# Reading a nanobody interface on ribosomal protein L35Ae

The nanobody covers a stretch of β-strands and the loops beside them on eukaryotic ribosomal protein L35Ae. This surface mixes nonpolar side chains with polar groups and exposed backbone.

Target sequence: MATDRLYSKGRVLGYERAMRNQNPNTSLIQVEGVQTTKDAQFYLGKRIAYVYRAKREVNGSKIRVIWGRIARTHGTNGVVKARFRNNLPPKSFGASVRIVSSQGT

Starting nanobody (VHH): QVQLQESGGGLVQAGGSLRLSCKASGITFSKYIMTWYRQAPGKERELVALINTQGRGTTVDSVKGRFTISRDNVQNTVYLEMNNLKPEDTAVYYCNALNPDADERYWGQGTQVTVSS

Predicted structure:
């Protein structure tokens, strides 16, 4: 909200599928402030970023980003499925993600 | 009939501790991601802690080091141990069960936590 770029927040809930047969290609994301599938549909197709700090610099920065896109809704309570370009690490569970909205499309 | 029943809320002085419990019935508990959310008056419901189906628990930064989530798949119960409570932790705390395989998500009715200064 208070940035040069409008974005929404989400939380990583885990991978798609339960138990032994998890699908790490797809993560479940709670979109913050969204309570219904209808409202979650607004976010379909939007880019989503998991931002983390690594120990080593690459190109002068320790900040890493794994980009993805919101592919579809999951359930009825503001959860979406996102596919990331690289699978999110399990340490990402509970972490914030940023959902990028383009101003002036 | 799926039910999630929270308990353990109450009034506590700042610096105090509470342990919340959420007992689930009517589901195969071990298949669900269990989450604690909280909602303060006039604010949006926010995630506080999550424990996945493999038992890996995580808390958000604002409560890291103070809150601990755990689960007991035999008793079908998820816990939130809350230590060093602050007035800003005052909220209704909700238990949530999310099935990562299917269109199933269940909410408890909530338990009030009030932290006086």
């Amino acid at each position: 909200m208070a940035t040069d770029r409008l974005y929404s927040k989400g939380r990583v809930l885990g991978y798609e599928r339960a138990m032994r047969n998890q699908n790490p290609n797809t993560s479940l994301i709670q979109v913050e402030g969204v309570q219904t599938t209808k409202d979650a549909q607004f976010y379909l197709g939007k880019r989503i970023a998991y931002v983390y700090r690594a120990k080593r610099e690459v190109n002068g920065s320790k900040i890493r980003v794994i980009w993805g896109r919101i592919a579809r809704t999951h359930g009825t309570n503001g959860v979406v499925k996102a596919r990331f370009r690289n699978n999110l690490p399990p340490k990402s569970f509970g972490a914030s993600v940023r959902i990028v909205s383009s101003q002036g499309t | 009939q799926v039910q999630l029943q929270e308990s353990g809320g109450g009034l506590v002085q700042a610096g105090g501790s509470l342990r919340l419990s959420c007992k689930a019935s009517g589901i195969t508990f071990s298949k669900y991601i269990m989450t604690w959310y909280r909602q303060a008056p006039g604010k949006e419901r926010e995630l506080v802690a999550l424990i996945n189906t493999q038992g890996r628990g995580t808390t958000v930064d604002s409560v890291k080091g103070r809150f601990t989530i755990s689960r007991d798949n035999v008793q079908n119960t998820v816990y939130l141990e809350m230590n060093n409570l602050k007035p800003e932790d005052t909220a209704v705390y909700y238990c949530n069960a999310l099935n990562p395989d299917a269109d199933e998500r269940y909410w408890g009715q909530g338990t009030q936590v009030t932290v006086s200064s």

Both chains are numbered sequentially, without an antibody numbering scheme. All structures and binding outcomes here are computational predictions, not experimental measurements.

At the start, the binder's CDR2 lies against target Leu13, Lys91 and Phe93, while CDR3 runs from target Arg17 to the loop spanning His74 to Asn77. Substitutions always refer to the binder, and each variant is compared with the parent, the best design up to that point.

## CDR2 and the middle of CDR3

The variant p.Thr58Asp/p.Ala102Leu is expected to hurt binding. In the parent, Thr58 of CDR2 hydrogen-bonds to the backbone of target Phe93, and the backbone of Ala102 in CDR3 bonds to target His74. The variant has no reliable pose, so the added charge and the added bulk cannot be judged separately.

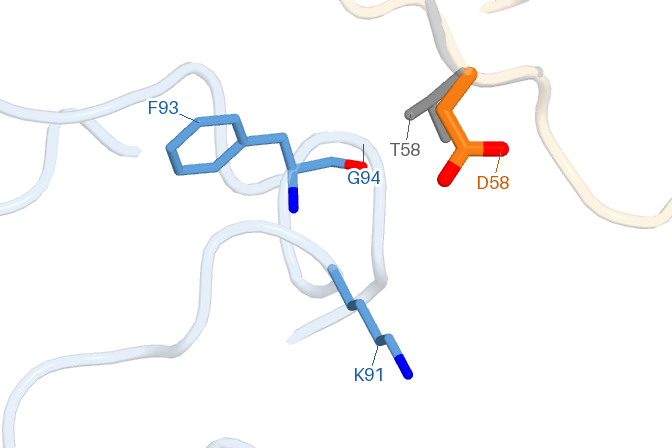
The p.Thr58Asp substitution is overlaid on the parent's pose near target Lys91, Phe93 and Gly94, with the old side chain gray, the new one orange and target residues blue. Only one of the repeated predictions is pictured each time, with dashes for its possible hydrogen bonds; only those that persist from model to model count as bonds in the text.

On its own, p.Asp101Tyr is expected to help, and this variant becomes the parent. Asp101 lies against target Arg17 and Ala18 and hydrogen-bonds to their backbone. Tyr101 instead bonds to the backbone of target Tyr15 and packs against Arg17 and Leu28, plausibly because it offers both a broad ring and a hydroxyl at its tip. The pose also shifts: binder Asp103 gains contact with target Thr76, and Pro100 trades its backbone bond with target Arg17 for one with His74.

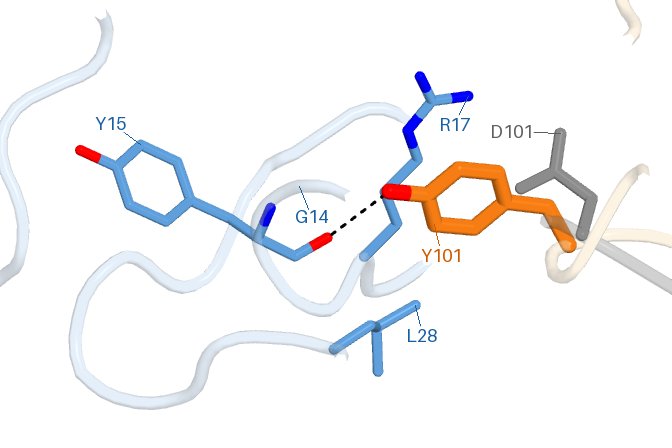
Here p.Asp101Tyr is shown with target Gly14, Tyr15, Arg17 and Leu28.

A large loss of binding is expected from p.Tyr101Asp/p.Glu104Leu. It removes the ring and replaces Glu104, which only grazes target Asn77. No dependable pose emerges, but the preceding comparison suggests that returning to aspartate accounts for part of the cost.

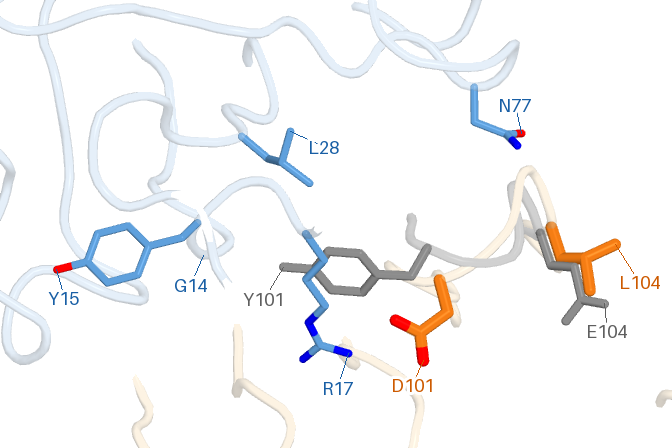
The pair p.Tyr101Asp/p.Glu104Leu appears with target Tyr15, Arg17, Leu28 and Asn77.

The combination p.Thr59Asn/p.Tyr101Arg is also expected to hurt badly. Thr59 in CDR2 bonds to target Arg11 through its backbone, which asparagine could in principle still do. Arginine at 101 would bring a positive charge close to target Arg17, although the placement is too uncertain to confirm any repulsion.

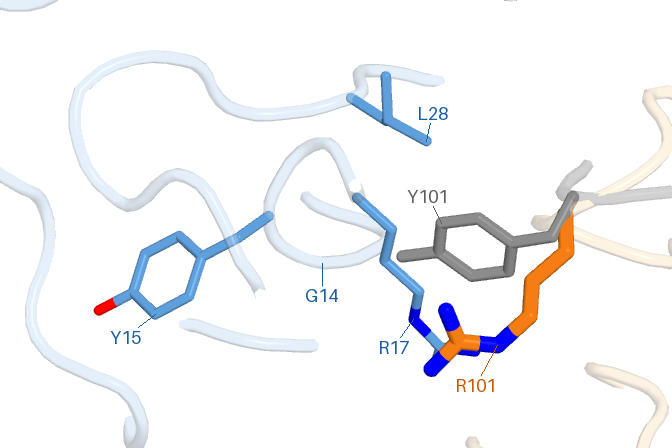
This view places p.Tyr101Arg among target Tyr15, Arg17 and Leu28.

By itself, p.Pro100Gly is expected to hurt greatly. Pro100 rests on target Leu28 while its backbone bonds to His74, and with glycine the complex cannot be modelled confidently. Glycine has no side chain to pack and loosens the backbone, so the loop may lose both a nonpolar contact and its shape.

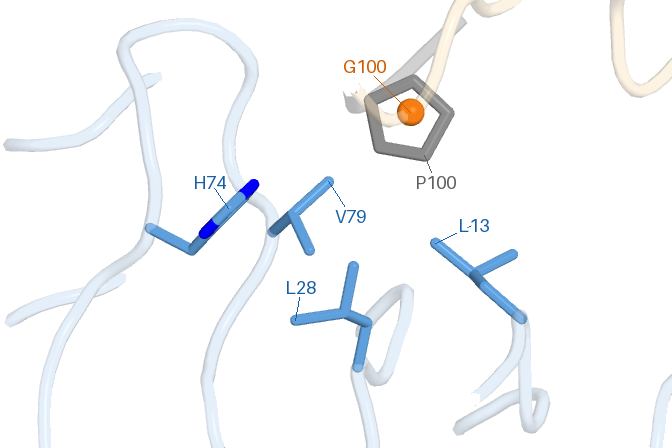
Target Leu13, Leu28, His74 and Val79 surround p.Pro100Gly.

With p.Leu50Ile/p.Tyr101Lys, binding is expected to suffer. Leu50 in CDR2 only brushes target Arg11, Leu13 and Gly94, whereas Tyr101 has both packing and a hydrogen bond to lose. The variant's position on the target is unresolved, leaving each substitution's share unknown.

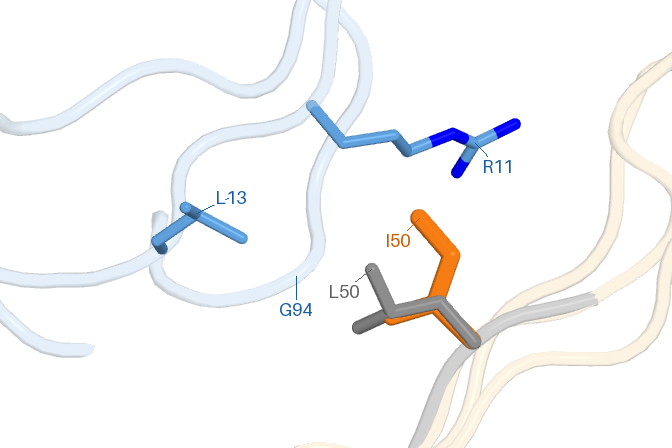
The p.Leu50Ile substitution is drawn with target Arg11, Leu13 and Gly94.

Although chemically conservative, p.Tyr101Phe/p.Asp103Glu is expected to hurt severely. Phenylalanine lacks the hydroxyl that can bond to target Tyr15. Glutamate is one carbon longer than Asp103, which packs on target Gly75 and Thr76 and hydrogen-bonds to Thr76 and Asn77. Either change could spoil a precise fit, but there is no trustworthy pose to inspect.

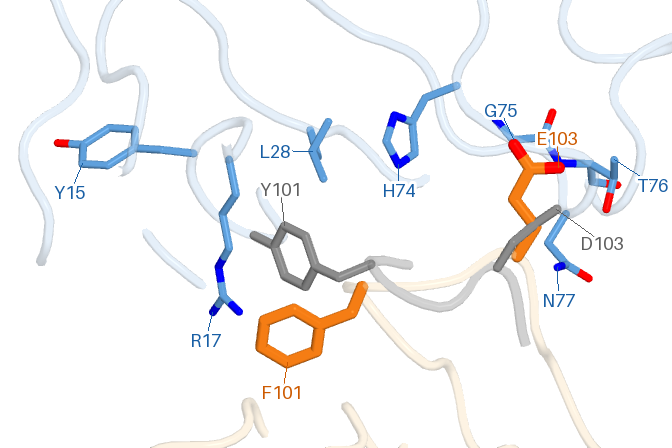
The pair p.Tyr101Phe/p.Asp103Glu is shown with target Tyr15, Arg17, Leu28 and His74 through Asn77.

The variant p.Leu50Val/p.Tyr101His is expected to hurt. In a shifted pose, Val50 packs against target Leu13 and Phe93, but His101 finds no stable partner and binder Pro100 loses its hold on target Leu28 and His74. The new CDR2 contacts apparently do not make up for the losses in CDR3.

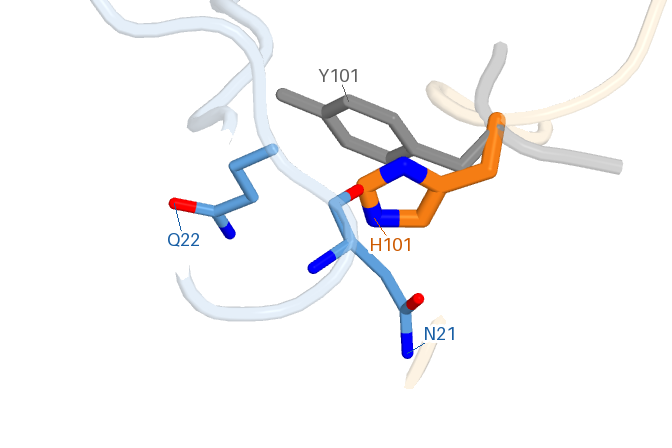
In this view, p.Tyr101His appears with target Asn21 and Gln22.

## The flanks and center of CDR3, with CDR2 alongside

Shortening two CDR3 side chains through p.Leu98Val/p.Arg105Ser is expected to hurt. Leu98 packs on target Leu13, while Arg105 hydrogen-bonds to target Gln30 and the backbone of Asn77. Smaller residues might fall short of these partners, but the variant yields no firm pose and neither change is isolated.

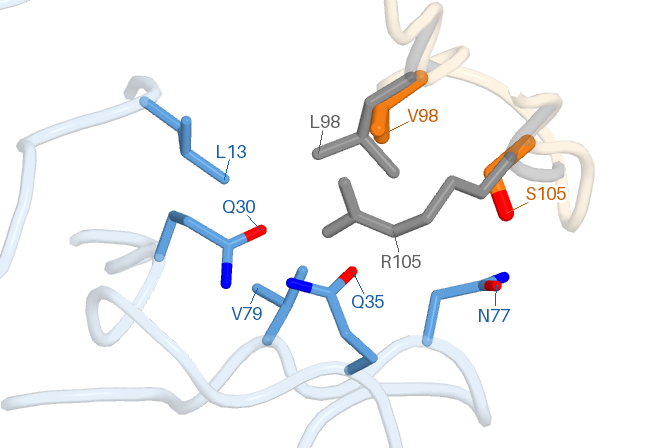
Target Leu13, Gln30, Asn77 and Val79 are drawn around p.Leu98Val/p.Arg105Ser.

The single substitution p.Tyr101Ala is expected to hurt as well. A methyl group can hardly replace the ring's packing on target Arg17 and Leu28, and it cannot hydrogen-bond to Tyr15. The pose is uncertain, but here the loss traces to position 101 alone.

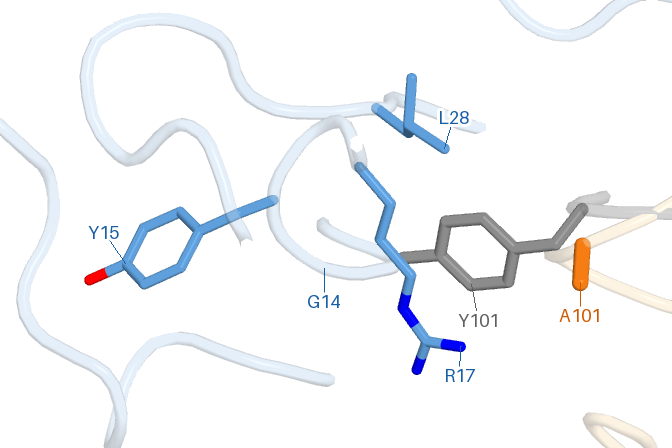
The p.Tyr101Ala substitution is seen beside target Tyr15, Arg17 and Leu28.

The pair p.Thr58Ser/p.Pro100Val is expected to help, and both substitutions pass into the new parent. Ser58 keeps threonine's packing and hydrogen bond at target Gly94, though it loses the bond to Arg11. Val100 preserves proline's contacts with target Leu28 and His74, and binder Leu50 now packs on target Phe93. Unlike glycine, valine supplies a nonpolar side chain and restricts the backbone, which may be why it is tolerated. The contacts do not clearly explain the gain or assign it to either change.

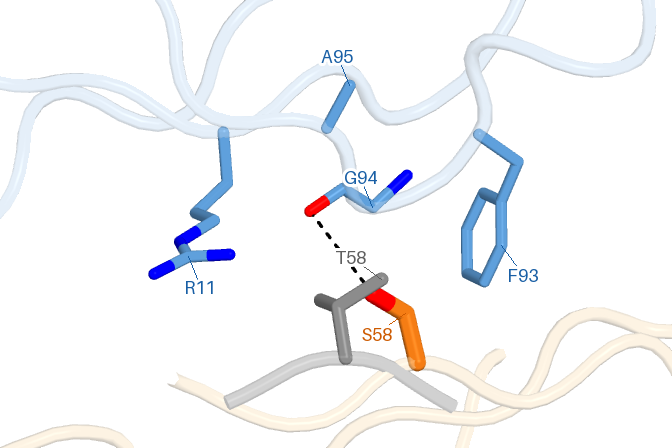
Here p.Thr58Ser is shown with target Arg11, Phe93, Gly94 and Ala95.

Binding is expected to be badly hurt by p.Tyr101Phe/p.Asp103Lys. Phe101 merely skims target Tyr15 and Glu16, without tyrosine's hydrogen bond or packing. Lys103 still lies on target Gly75 but loses the bonds to Thr76 and Asn77. Both sites deteriorate, so the cost of removing the hydroxyl alone remains unknown.

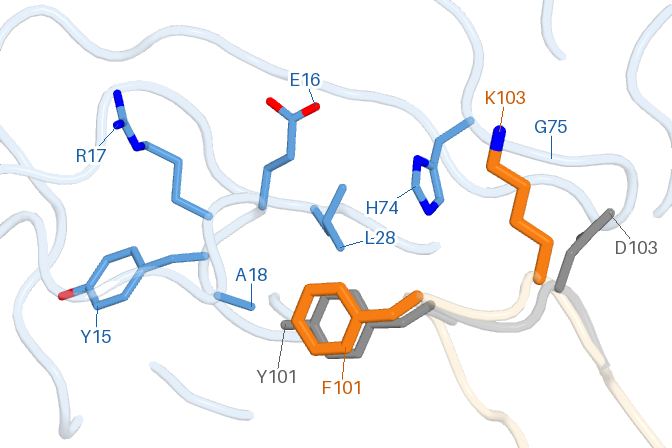
The pair p.Tyr101Phe/p.Asp103Lys appears with target Tyr15, Glu16, Arg17, Leu28, His74 and Gly75.

Tested alone, p.Tyr101Lys is expected to hurt. Lysine makes no lasting target contact where tyrosine holds Tyr15, Arg17 and Leu28, although binder Val100 gains packing on target His74. A long, flexible, charged chain seems a poor replacement for the flat ring.

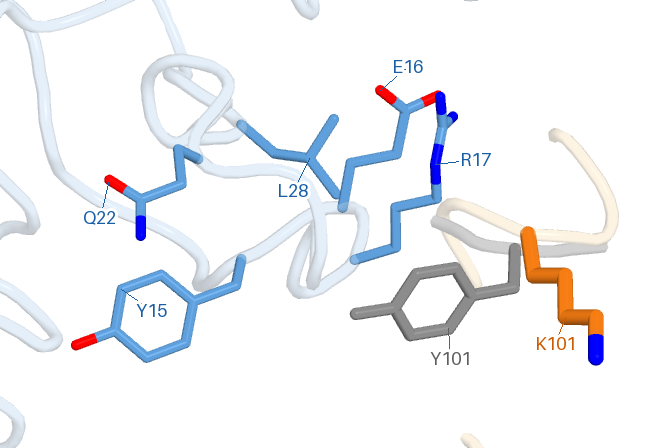
Target Tyr15, Glu16, Arg17, Gln22 and Leu28 frame p.Tyr101Lys.

## Facing the target's His74 to Asn77 loop

A heavy penalty is expected for p.Asp103Tyr/p.Arg105Pro. It replaces both side chains that hydrogen-bond to this loop, one with a bulky ring and the other with a residue that constrains the backbone. No convincing pose is found, so their separate effects are unclear.

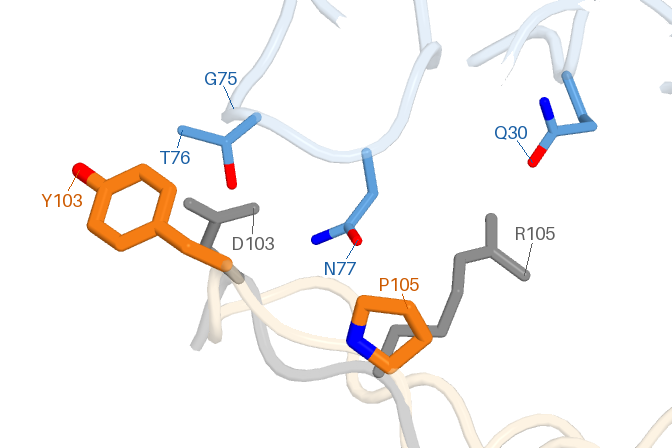
The pair p.Asp103Tyr/p.Arg105Pro is drawn with target Gln30, Gly75, Thr76 and Asn77.

Even alone, p.Asp103His is expected to hurt greatly. Histidine packs against target His74 and Gly75 but forms none of aspartate's bonds to Thr76 and Asn77. This suggests that the loop needs a short carboxylate accepting hydrogen bonds at the right distance, and that simply touching it is not enough.

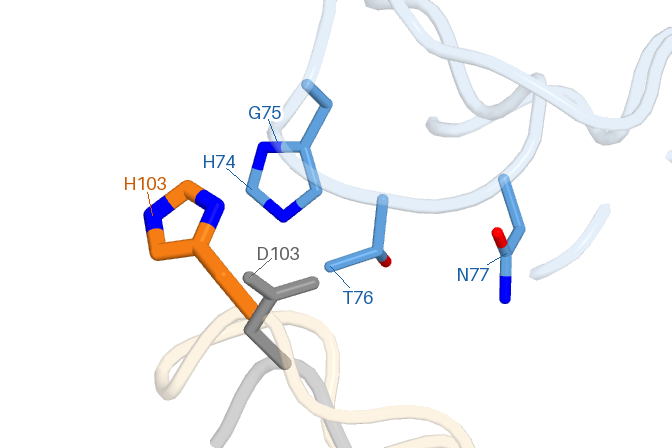
This view shows p.Asp103His with target His74, Gly75, Thr76 and Asn77.

The variant p.Leu50Tyr/p.Asp103Val is likewise expected to hurt a great deal, and it cannot be placed with confidence. Tyrosine might crowd the space where Leu50 meets target Phe93 and Gly94. Valine's side chain cannot hydrogen-bond at all, so the change at 103 could be enough to explain the loss.

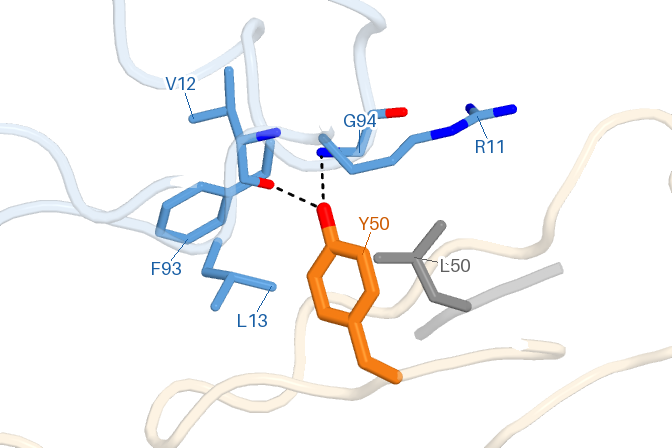
The p.Leu50Tyr substitution appears with target Arg11, Leu13, Phe93 and Gly94.

## Around target Leu28, Leu13 and Phe93

Making position 101 purely nonpolar with p.Tyr101Leu is expected to hurt. Leucine gives up the contacts with target Tyr15, Arg17 and Leu28 and only grazes His74, against which binder Val100 now packs. Hydrophobicity alone apparently cannot stand in for tyrosine's shape and polar tip.

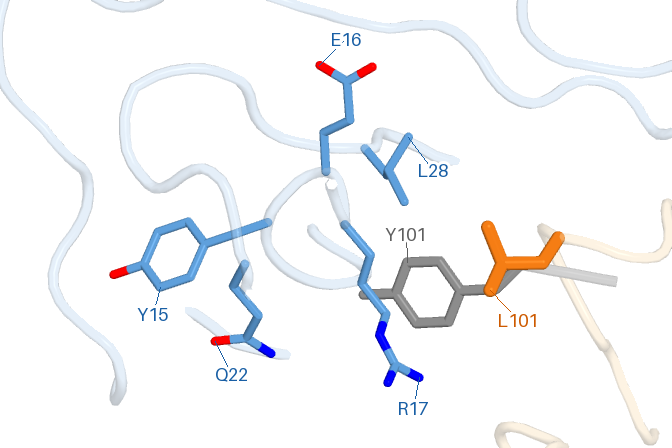
Here p.Tyr101Leu is seen with target Tyr15, Arg17, Gln22 and Leu28.

The expected effect of p.Ile51Val/p.Tyr101His is also to hurt binding. In CDR2, Val51 loses isoleucine's faint contact with target Phe93. His101 packs on target Arg17 but misses Leu28 and the bond to Tyr15, perhaps because its smaller ring lacks the reach.

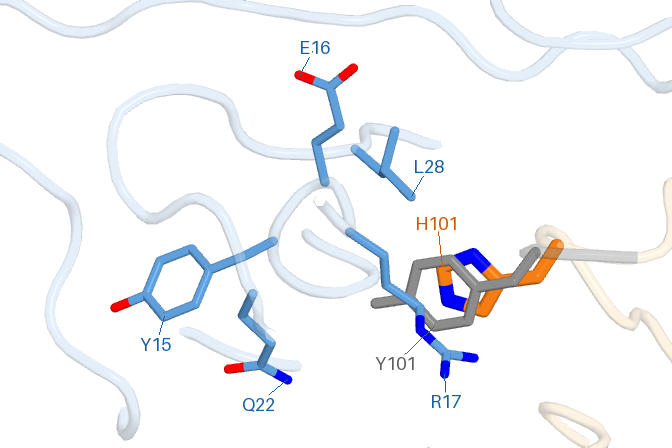
The p.Tyr101His substitution is drawn among target Tyr15, Arg17, Gln22 and Leu28.

The combination p.Asn52Val/p.Arg105Ser is expected to help greatly and becomes the parent. Asn52 in CDR2 packs only on target Phe93, while Val52 reaches both Phe93 and Leu13, a natural match for a nonpolar side chain. Ser105 gives up arginine's bonds to target Gln30 and Asn77 and hardly touches the target. Elsewhere, binder Ser58 and the backbone of Thr59 gain hydrogen bonds to target Arg11, and framework Asp61 forms a salt bridge with target Lys9. Binder Ile33 and Leu50 lose their packing on Phe93. Since p.Arg105Ser also appears in an unfavorable pair on an earlier parent, Val52 is a tempting explanation, but no variant tests it alone.

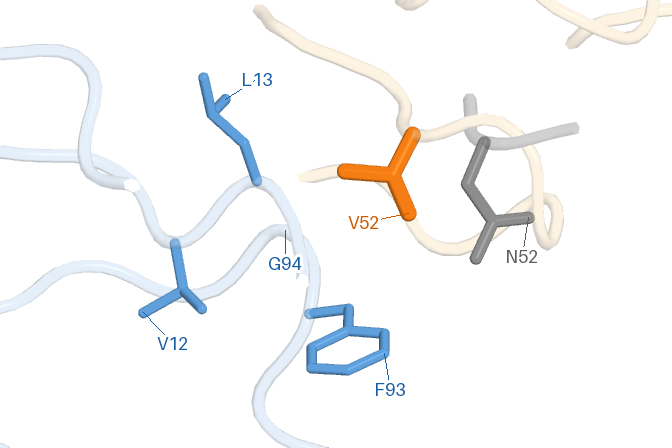
Target Val12, Leu13, Phe93 and Gly94 surround p.Asn52Val.

## The assembled interface

The best design overall carries p.Asn52Val/p.Thr58Ser/p.Pro100Val/p.Asp101Tyr/p.Arg105Ser. Its interface is modelled with confidence, and it is predicted to bind far better than the starting nanobody.

Final sequence: QVQLQESGGGLVQAGGSLRLSCKASGITFSKYIMTWYRQAPGKERELVALIVTQGRGSTVDSVKGRFTISRDNVQNTVYLEMNNLKPEDTAVYYCNALNVYADESYWGQGTQVTVSS

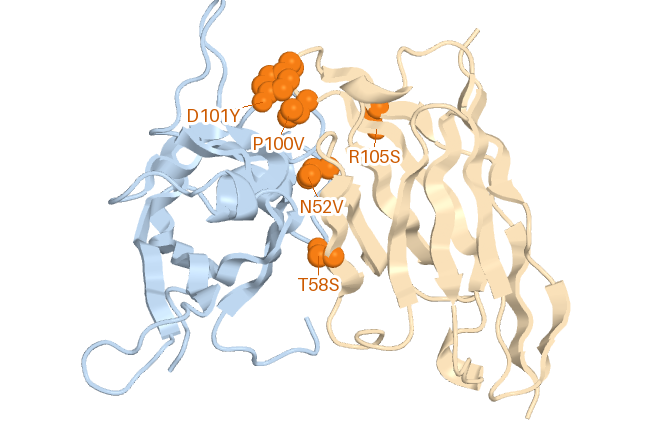
The whole complex shows the target in pale blue and the binder in pale orange, with side chains that differ from the start as orange spheres.

In CDR3, the predictions favor tyrosine at 101, lying on target Arg17 and Leu28 and bonding to the Tyr15 backbone, and aspartate at 103, bonding to target Thr76 and Asn77. Position 100 appears to need a compact nonpolar residue, such as valine or proline, against target Leu28.

Around CDR2, the favored design covers target Leu13 and Phe93 with Val52, supported at Leu13 by Leu50 and CDR1's Ile33. Polar contacts border this patch: Arg56 bonds to the backbone of target Lys91 and Phe93, Ser58 and Thr59 meet Arg11, and Asp61 pairs with Lys9. Arginine at 105 is dispensable in this setting.

The predictions argue against glycine at 100, against small, charged or purely aliphatic residues at 101, and against trading the hydrogen bonds of Asp103 for packing alone.